# Nanobody substitutions against a putative restriction endonuclease domain

The target was a putative restriction endonuclease domain-containing protein from a candidate division KSB1 bacterium.

Target sequence: MAPDLAIEILSPSASFDKVMEKVEEYLPAGVKIVWLIISSTREVLACKPEGKHSVRDVLTAPELLPGFALPVQDIFAGVEAAPVSQ

Starting nanobody (VHH), numbered sequentially along the chain: EVQLVESGGGLVQPGGSLRLSCAASDYISSFLYVGWYRQAPGKGREFVAAIYSSGSTRYADSVKGRFTISRDNSKNTVYLQMNSLRAEDTAVYYCAALRLEGGSTVYWGQGTQVTVSS

The predicted pose of the binder on its target:
């Protein structure tokens, strides 16, 4: 049984194309939502069969977890800010 | 492979108290989010309370001031202390957990029945 939610983490060194291949496999397999966690921009790309959208403020999943609300900044708490170009 | 087991449900009179436990088969500190949900017969699953890895908590308006969520990392357990129980709190209570790992999903327990009846 495919999970309702899949989570992928895109580190700064990872290939976006490779991660998107995984996302495109999950959705036809019956996964309802994929969250792509993008460390470098500190955002989440919420991917559904009907489309993808970027979330920078508060992540929700009303289809799966009613009332769930996660400030995106909390995903990156305890992690140094996205790799810094100095 | 991650399993969540709820316990502590039962029959209690209005105004009474119960403490629910959600025990995890893996380190509870590895979860970004552990939440309690409830489902009364014929209704959808409703958010009750949550604790995040940061220690922050959230509560549904209907339970604020009466319910308290807490976490004991040494016991791999999240608790829901329910005080001043009312008939409308009658439901099956589920814990859910979310972990940010590749391929991860939402994990659900089997549920524990809470019945508030005089």
């Amino acid at each position: 049984m495919a999970p309702d939610l899949a989570i992928e983490i895109l580190s700064p060194s990872a290939s976006f194309d490779k991660v998107m291949e995984k996302v495109e496999e999950y959705l036809p397999a019956g996964v309802k939502i994929v969250w792509l966690i993008i460390s470098s921009t500190r955002e989440v790309l919420a991917c559904k069969p009907e489309g993808k959208h970027s979330v920078r403020d508060v992540l929700t999943a009303p289809e799966l977890l009613p009332g769930f609300a996660l400030p995106v900044q909390d995903i990156f708490a305890g992690v140094e800010a996205a790799p810094v170009s100095q | 492979e991650v399993q969540l087991v709820e316990s502590g449900g039962g029959l209690v009179q209005p105004g009474g108290s119960l403490r629910l436990s959600c025990a995890a088969s893996d380190y509870i500190s590895s979860f970004l989010y552990v939440g309690w949900y409830r489902q009364a017969p014929g209704k959808g699953r409703e958010f009750v309370a949550a604790i995040y890895s940061s220690g922050s908590t959230r509560y549904a308006d209907s339970v604020k001031g009466r319910f308290t969520i807490s976490r004991d990392n040494s016991k791999n357990t999240v608790y829901l202390q329910m005080n001043s129980l009312r008939a409308e709190d009658t439901a099956v209570y589920y814990c859910a957990a979310l972990r940010l790992e590749g391929g991860s999903t939402v994990y659900w327990g089997q549920g524990t029945q809470v019945t508030v009846s005089s």

The structures and binding effects reported here, however plausible, are predictions and not measurements.

## Side chains of the three CDRs

In round 1, Tyr33Met + Leu98Trp + Arg99Phe was computed to be unfavorable relative to the starting design. In that design, CDR1 Tyr33 lay against target Phe68, CDR3 Leu98 against target Trp35 and Phe68, and Arg99 only grazed target Ile7. The variant could not be placed reliably, so its contacts were unknown. Tryptophan may have been too large for the leucine's space, but no single substitution could be blamed.

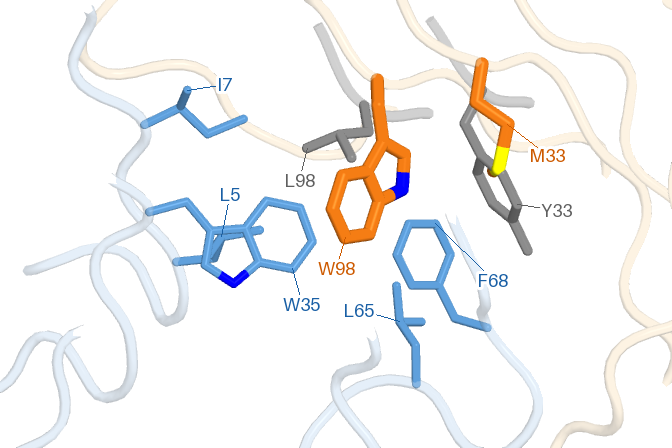
Leu98Trp and Tyr33Met near target Trp35, Leu65 and Phe68, with old side chains in gray, new ones in orange and target residues in blue. Dashes in these pictures mark polar contacts in a single prediction; some don't hold up in repeat predictions, and the text doesn't count them.

Round 2 tested Gly103Glu in CDR3, which was computed to be neutral. The glycine had formed a backbone-to-backbone hydrogen bond with target Ile7, whereas the glutamate only brushed target Pro3. That bond appeared dispensable at this stage, and the starting design remained the current lead.

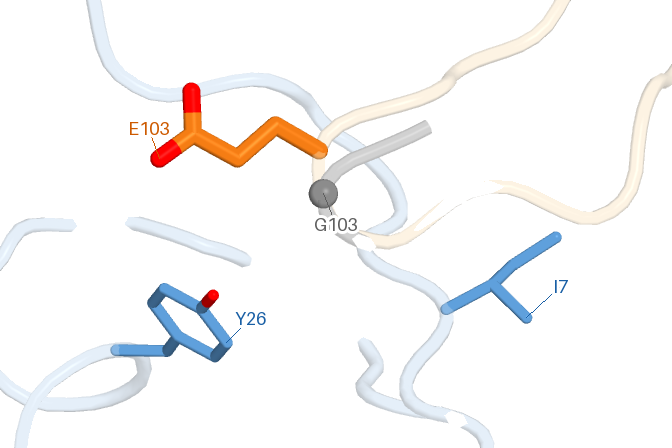
Gly103Glu with target Ile7 and Tyr26.

Tyr33Trp + Tyr52Trp + Val106Thr, in round 3, was computed to be unfavorable and gave no dependable model of the complex. Besides Tyr33, it replaced CDR2 Tyr52, which had covered target Ala69 and Leu70 and hydrogen-bonded to the Ala69 backbone, and CDR3 Val106, which had rested on target Leu65. Larger rings or a hydroxyl beside that leucine could each have been costly.

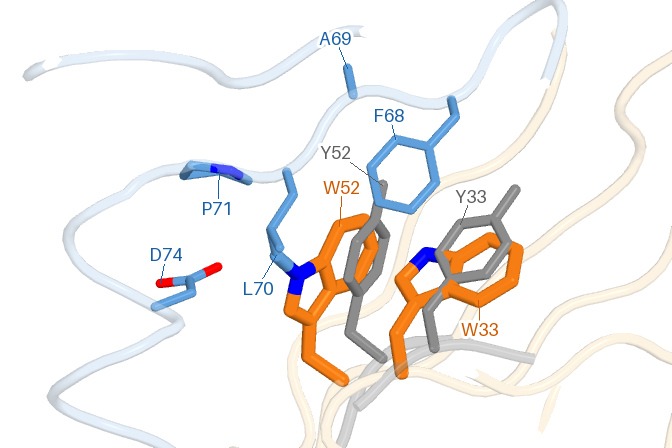
Tyr52Trp and Tyr33Trp near target Phe68, Ala69, Leu70 and Pro71.

For Leu32Phe + Tyr52Asn + Thr105Arg in round 4, the computed effect was neutral, and the set was not retained. CDR1 Leu32 had met only target Leu70, while phenylalanine also reached Ile7 and Ile75. Asn52 lost the tyrosine's packing and hydrogen bond, and Arg105 lost the threonine's bond to the target Leu5 backbone, although binder Ser104 gained a backbone bond with target Ile7. Gains and losses may have cancelled.

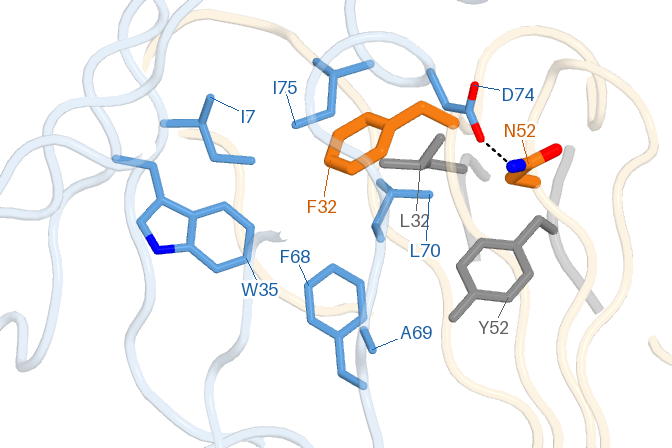
Leu32Phe and Tyr52Asn near target Ile7, Ala69, Leu70 and Ile75.

Round 5 introduced Glu101Tyr in CDR3, also computed to be neutral and not adopted. The glutamate had skimmed target Ile7, and the tyrosine skimmed Ile7 and Ile9, so the ring apparently found little surface to bury.

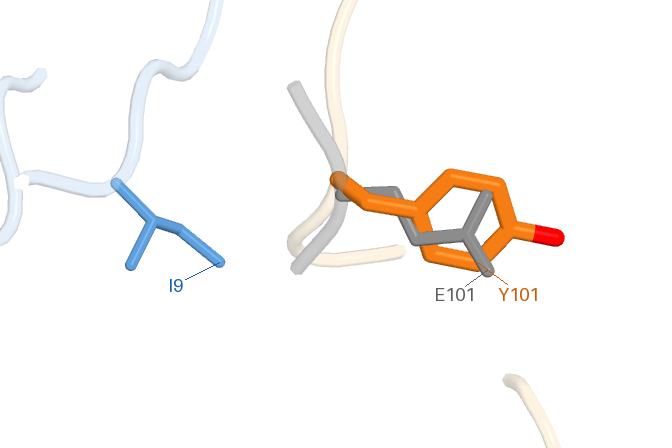
Glu101Tyr with target Ile9.

In round 6, Leu98Tyr + Glu101Ile was computed to be strongly unfavorable. No trustworthy binding mode emerged. Since position 101 was peripheral and had tolerated tyrosine, the likelier cause was an aromatic ring replacing Leu98 against target Trp35 and Phe68. This agreed with round 1, though neither round isolated position 98.

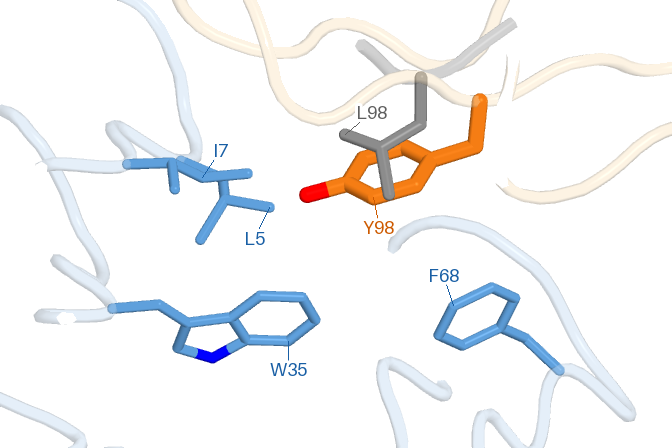
Leu98Tyr near target Leu5, Ile7, Trp35 and Phe68.

Round 7, Tyr52Phe + Arg99Gln, was computed to be unfavorable, with the nanobody's placement again uncertain. Phenylalanine lacks the hydroxyl with which Tyr52 could bond to the target Ala69 backbone. However, round 4 had lost that bond without net cost, and Arg99, despite its slight contact with the target, might have supported the shape of CDR3.

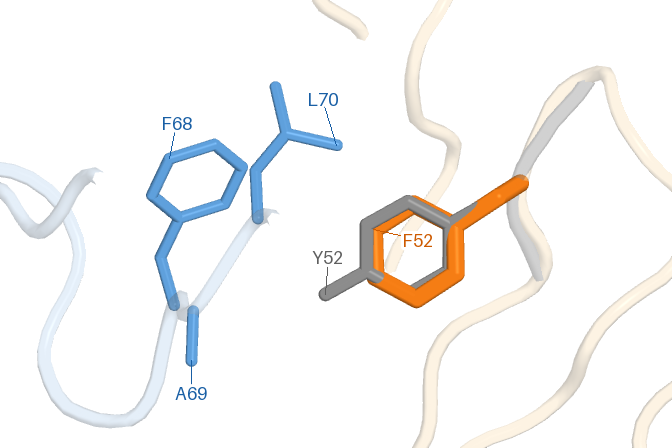
Tyr52Phe near target Phe68, Ala69 and Leu70, with the variant laid onto the earlier design's pose.

## CDR3 and the target's strands

Ser56Arg + Thr105Ser + Val106Ile, in round 8, was computed to be favorable and became the current lead. CDR2 Ser56 had made no stable contact, whereas arginine lay against target Pro71 and formed a salt bridge with Asp74. Ser105 exchanged the threonine's hydrogen bond for packing against target Leu5 and Ile7. Ile106, one carbon larger than valine, kept target Leu65 and added Leu5 and Leu64. Both the charge pair and fuller coverage of the leucines could have helped, but their shares were not separated.

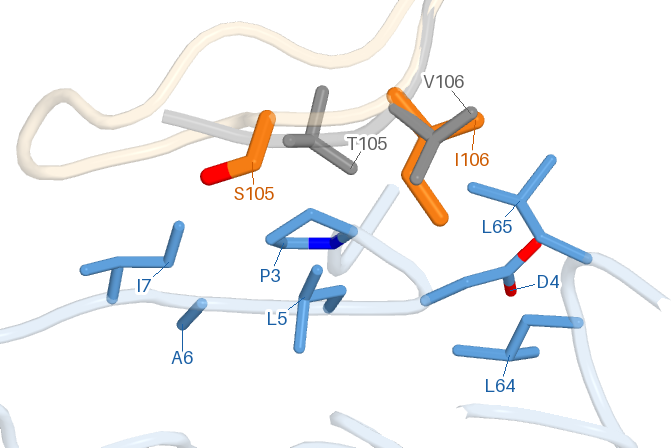
Thr105Ser and Val106Ile near target Leu5, Ile7, Leu64 and Leu65.

In round 9, Leu100Ile was computed to be neutral and was set aside. The CDR3 leucine had contacted target Ile75, while isoleucine met Ile7, Ile9 and Ile37. This isoleucine-rich patch seemed to accept either branched hydrocarbon.

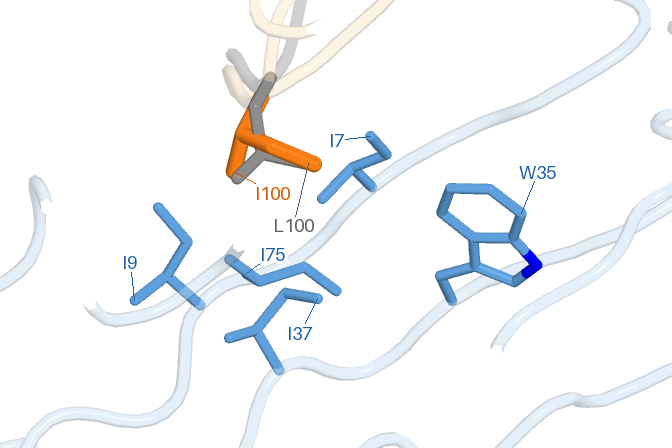
Leu100Ile among target Ile7, Ile9, Trp35, Ile37 and Ile75.

Ser104Gly, in round 10, was likewise computed to be neutral, leaving the current lead unchanged. The serine had lightly touched target Pro3 and Leu5, and the glycine was similarly marginal at Leu5 and Ile7. Neighboring binder Ser105 lost its packing against the target without evident cost.

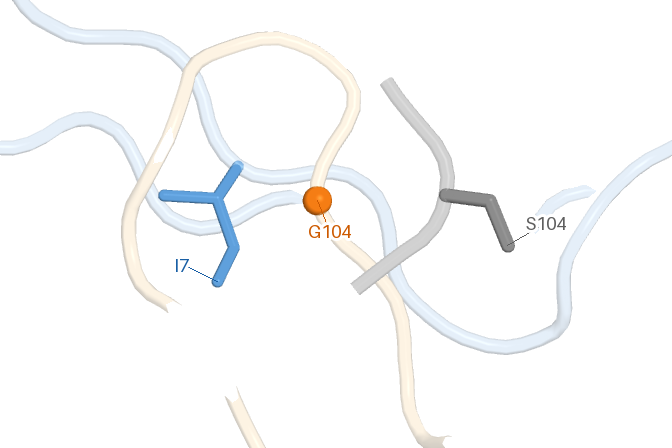
Ser104Gly near target Ile7, with the old binder laid onto the new pose.

Round 11 made the single substitution Gly102Ser, which was computed to be favorable and was carried forward. Glycine had scarcely reached target Ile7, but serine lay against target Glu8 and hydrogen-bonded both to it and to the Ile9 backbone. Binder Ser104 gained a backbone bond with target Ile7, and Ser105 traded its packing for a bond to the target Leu5 backbone. One small hydroxyl side chain thus appeared to align CDR3 along the target strand.

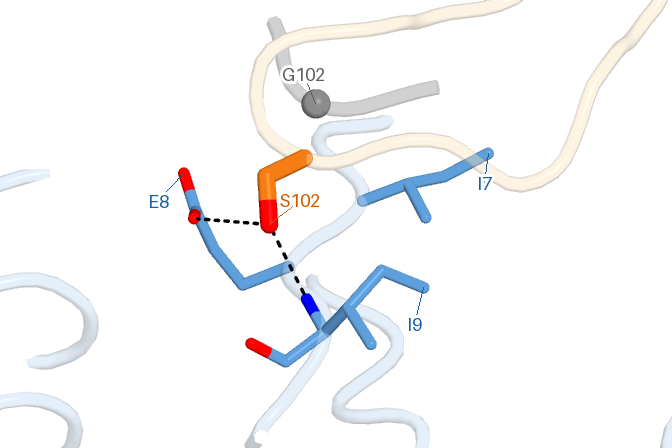
Gly102Ser with target Ile7, Glu8 and Ile9.

The round 12 combination, Leu100Ile + Ser105Gly + Ile106Tyr, was computed to be unfavorable. Ile100 kept target Ile7 and Ile75 but exchanged Trp35 for Ile37. Gly105 lost the bond to target Leu5, and Tyr106 met the same leucines as isoleucine had. Binder Leu32 gained target Ile75, while binder Tyr33, Tyr37 and Tyr52 lost packing against target Leu65, Pro66 and Phe68, respectively. Because Leu100Ile alone had been neutral in an earlier lead, the missing hydroxyl at 105 or the bulk at 106 was the more probable cause.

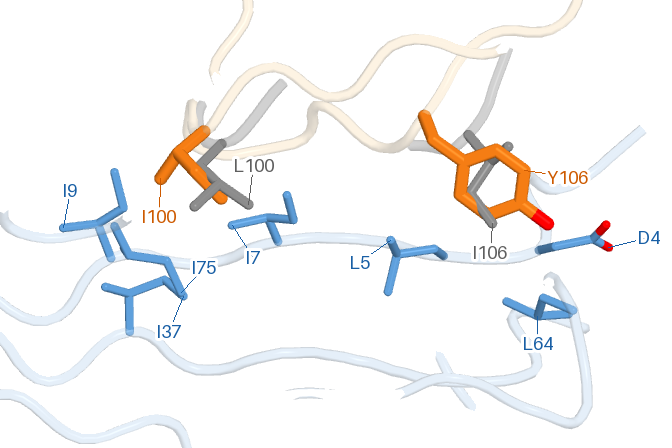
Leu100Ile and Ile106Tyr near target Leu5, Ile7, Ile37, Leu64 and Ile75.

## CDR2 and the interface margins

In round 13, Tyr52Pro was computed to be unfavorable. The tyrosine had spanned target Phe68, Ala69 and Leu70 and bonded to the Ala69 backbone, whereas proline made only glancing contact with Leu70 and Asp74. The nanobody shifted. Binder Tyr33 lost target Leu65 and binder Ile106 lost target Leu64, although binder Leu100 gained target Ile37 and Gly103 bonded to target Glu8. Losing the ring, with nothing like the Phe32 of round 4 to compensate, may explain the result, as may proline's constraint on the backbone.

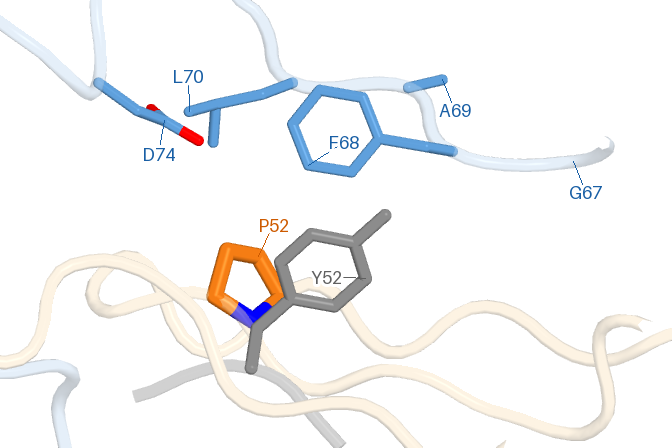
Tyr52Pro near target Phe68, Ala69, Leu70 and Asp74.

Round 14 revisited Ser104Gly, which was now computed to be favorable and joined the current lead. Both residues made the same backbone bond with target Ile7. Binder Tyr52 and Ser102 lost packing against target Leu70 and Glu8, respectively, so the contacts did not explain the gain. The only difference in sequence from round 10 was Ser102, suggesting that glycine's backbone freedom helped once the loop was held along the strand.

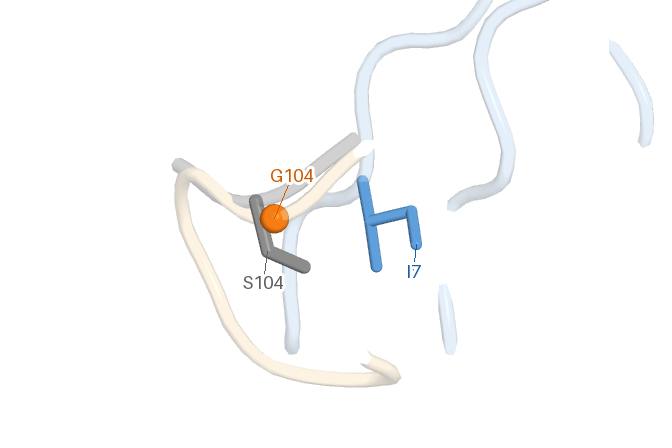
Ser104Gly with target Ile7.

Arg58Asp + Glu101Ala was computed to be favorable in round 15, and both substitutions were kept. CDR2 Arg58 had grazed target Ala69, and aspartate had no lasting contact. Ala101 was as marginal at target Ile7 and Ile9 as the glutamate had been, while binder Tyr52 regained target Leu70. Removing long, charged side chains from the rim may have eased the fit, but the contacts offered little explanation.

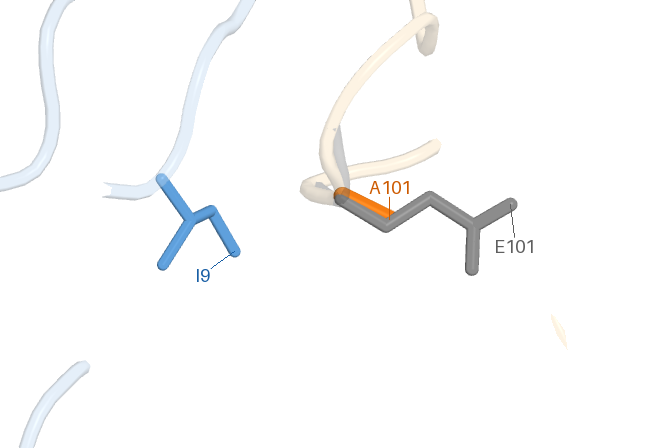
Glu101Ala with target Ile9.

In round 16, Tyr33Phe + Leu100Asn + Ser102Thr was computed to be strongly unfavorable. Phe33 preserved the packing against target Leu65 and Phe68, and Thr102 preserved the bond to the target Ile9 backbone. Leu100 had nestled against target Ile7, Trp35 and Ile75, but asparagine only brushed Ile37, Ile75 and Val79. Binder Leu32 also lost target Phe68, while binder Tyr52 gained target Ala69. A polar amide in the hydrophobic patch was the most plausible cause, although it was not tested alone.

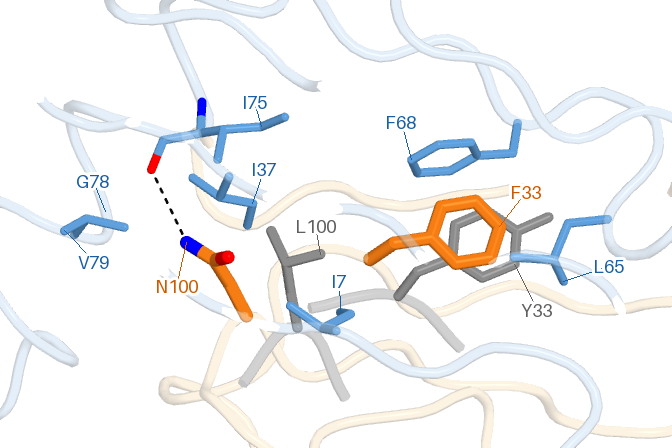
Leu100Asn and Tyr33Phe near target Ile7, Ile37, Leu65, Phe68 and Ile75.

Phe31Ile in CDR1, tested in round 17, was computed to be neutral and was not retained. Neither side chain engaged the target consistently, and a new contact between binder Leu98 and target Leu65 brought no evident benefit.

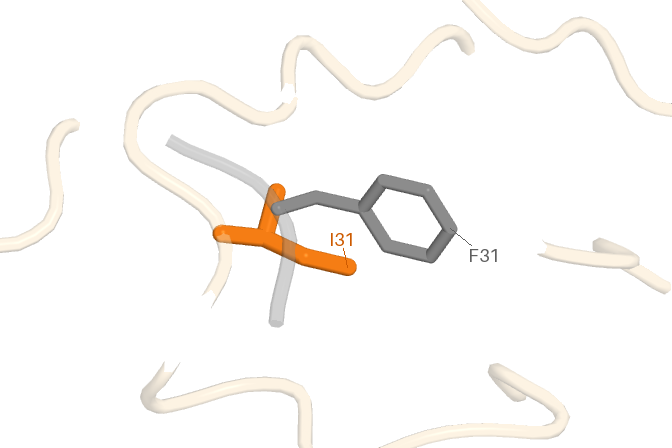
Phe31Ile, with no target residue close enough to be drawn.

## The interface as a whole

The best design was the lead from round 15, carrying Ser56Arg + Arg58Asp + Glu101Ala + Gly102Ser + Ser104Gly + Thr105Ser + Val106Ile. It was computed to be far more favorable than the start, with a confidently predicted interface.

Final sequence: EVQLVESGGGLVQPGGSLRLSCAASDYISSFLYVGWYRQAPGKGREFVAAIYSSGRTDYADSVKGRFTISRDNSKNTVYLQMNSLRAEDTAVYYCAALRLASGGSIYWGQGTQVTVSS

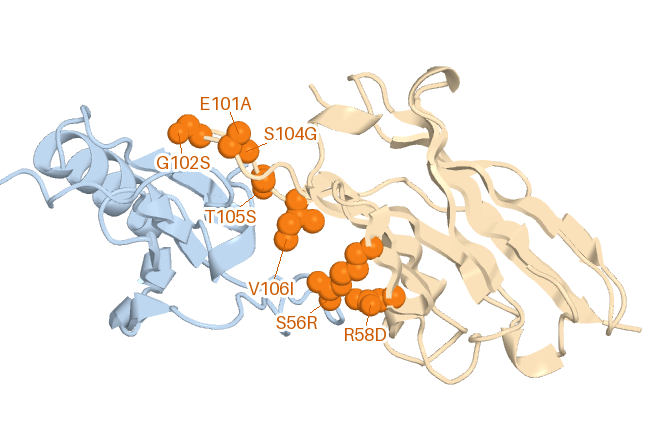
The final complex, with the target in pale blue, the binder in pale orange and side chains that differ from the start as orange spheres.

The predictions favored branched aliphatic side chains on the target's hydrophobic surface. Binder Leu98 met target Trp35 and Phe68, binder Leu100 met target Ile7, Trp35 and Ile75, and binder Ile106 met target Leu5, Leu64 and Leu65. The target loop from Leu65 to Leu70 was covered by binder Leu32, Tyr33 and Tyr52 and framework Tyr37, Phe47 and Trp108, with Tyr37 and Tyr52 also bonding to its backbone. Binder Arg56 ended up bonded to the target Ala69 backbone, so its earlier salt bridge was not a fixed feature.

Along the target strand from Leu5 to Ile9, the predictions favored small residues able to hydrogen-bond to its backbone: serines at binder positions 102 and 105, with glycines between them. Positions 31 and 101 made little contact and tolerated change. They argued against proline at 52 and, on the less direct evidence of combined substitutions, against aromatic rings at 98 or 106, a polar side chain at 100 and replacement of Tyr33.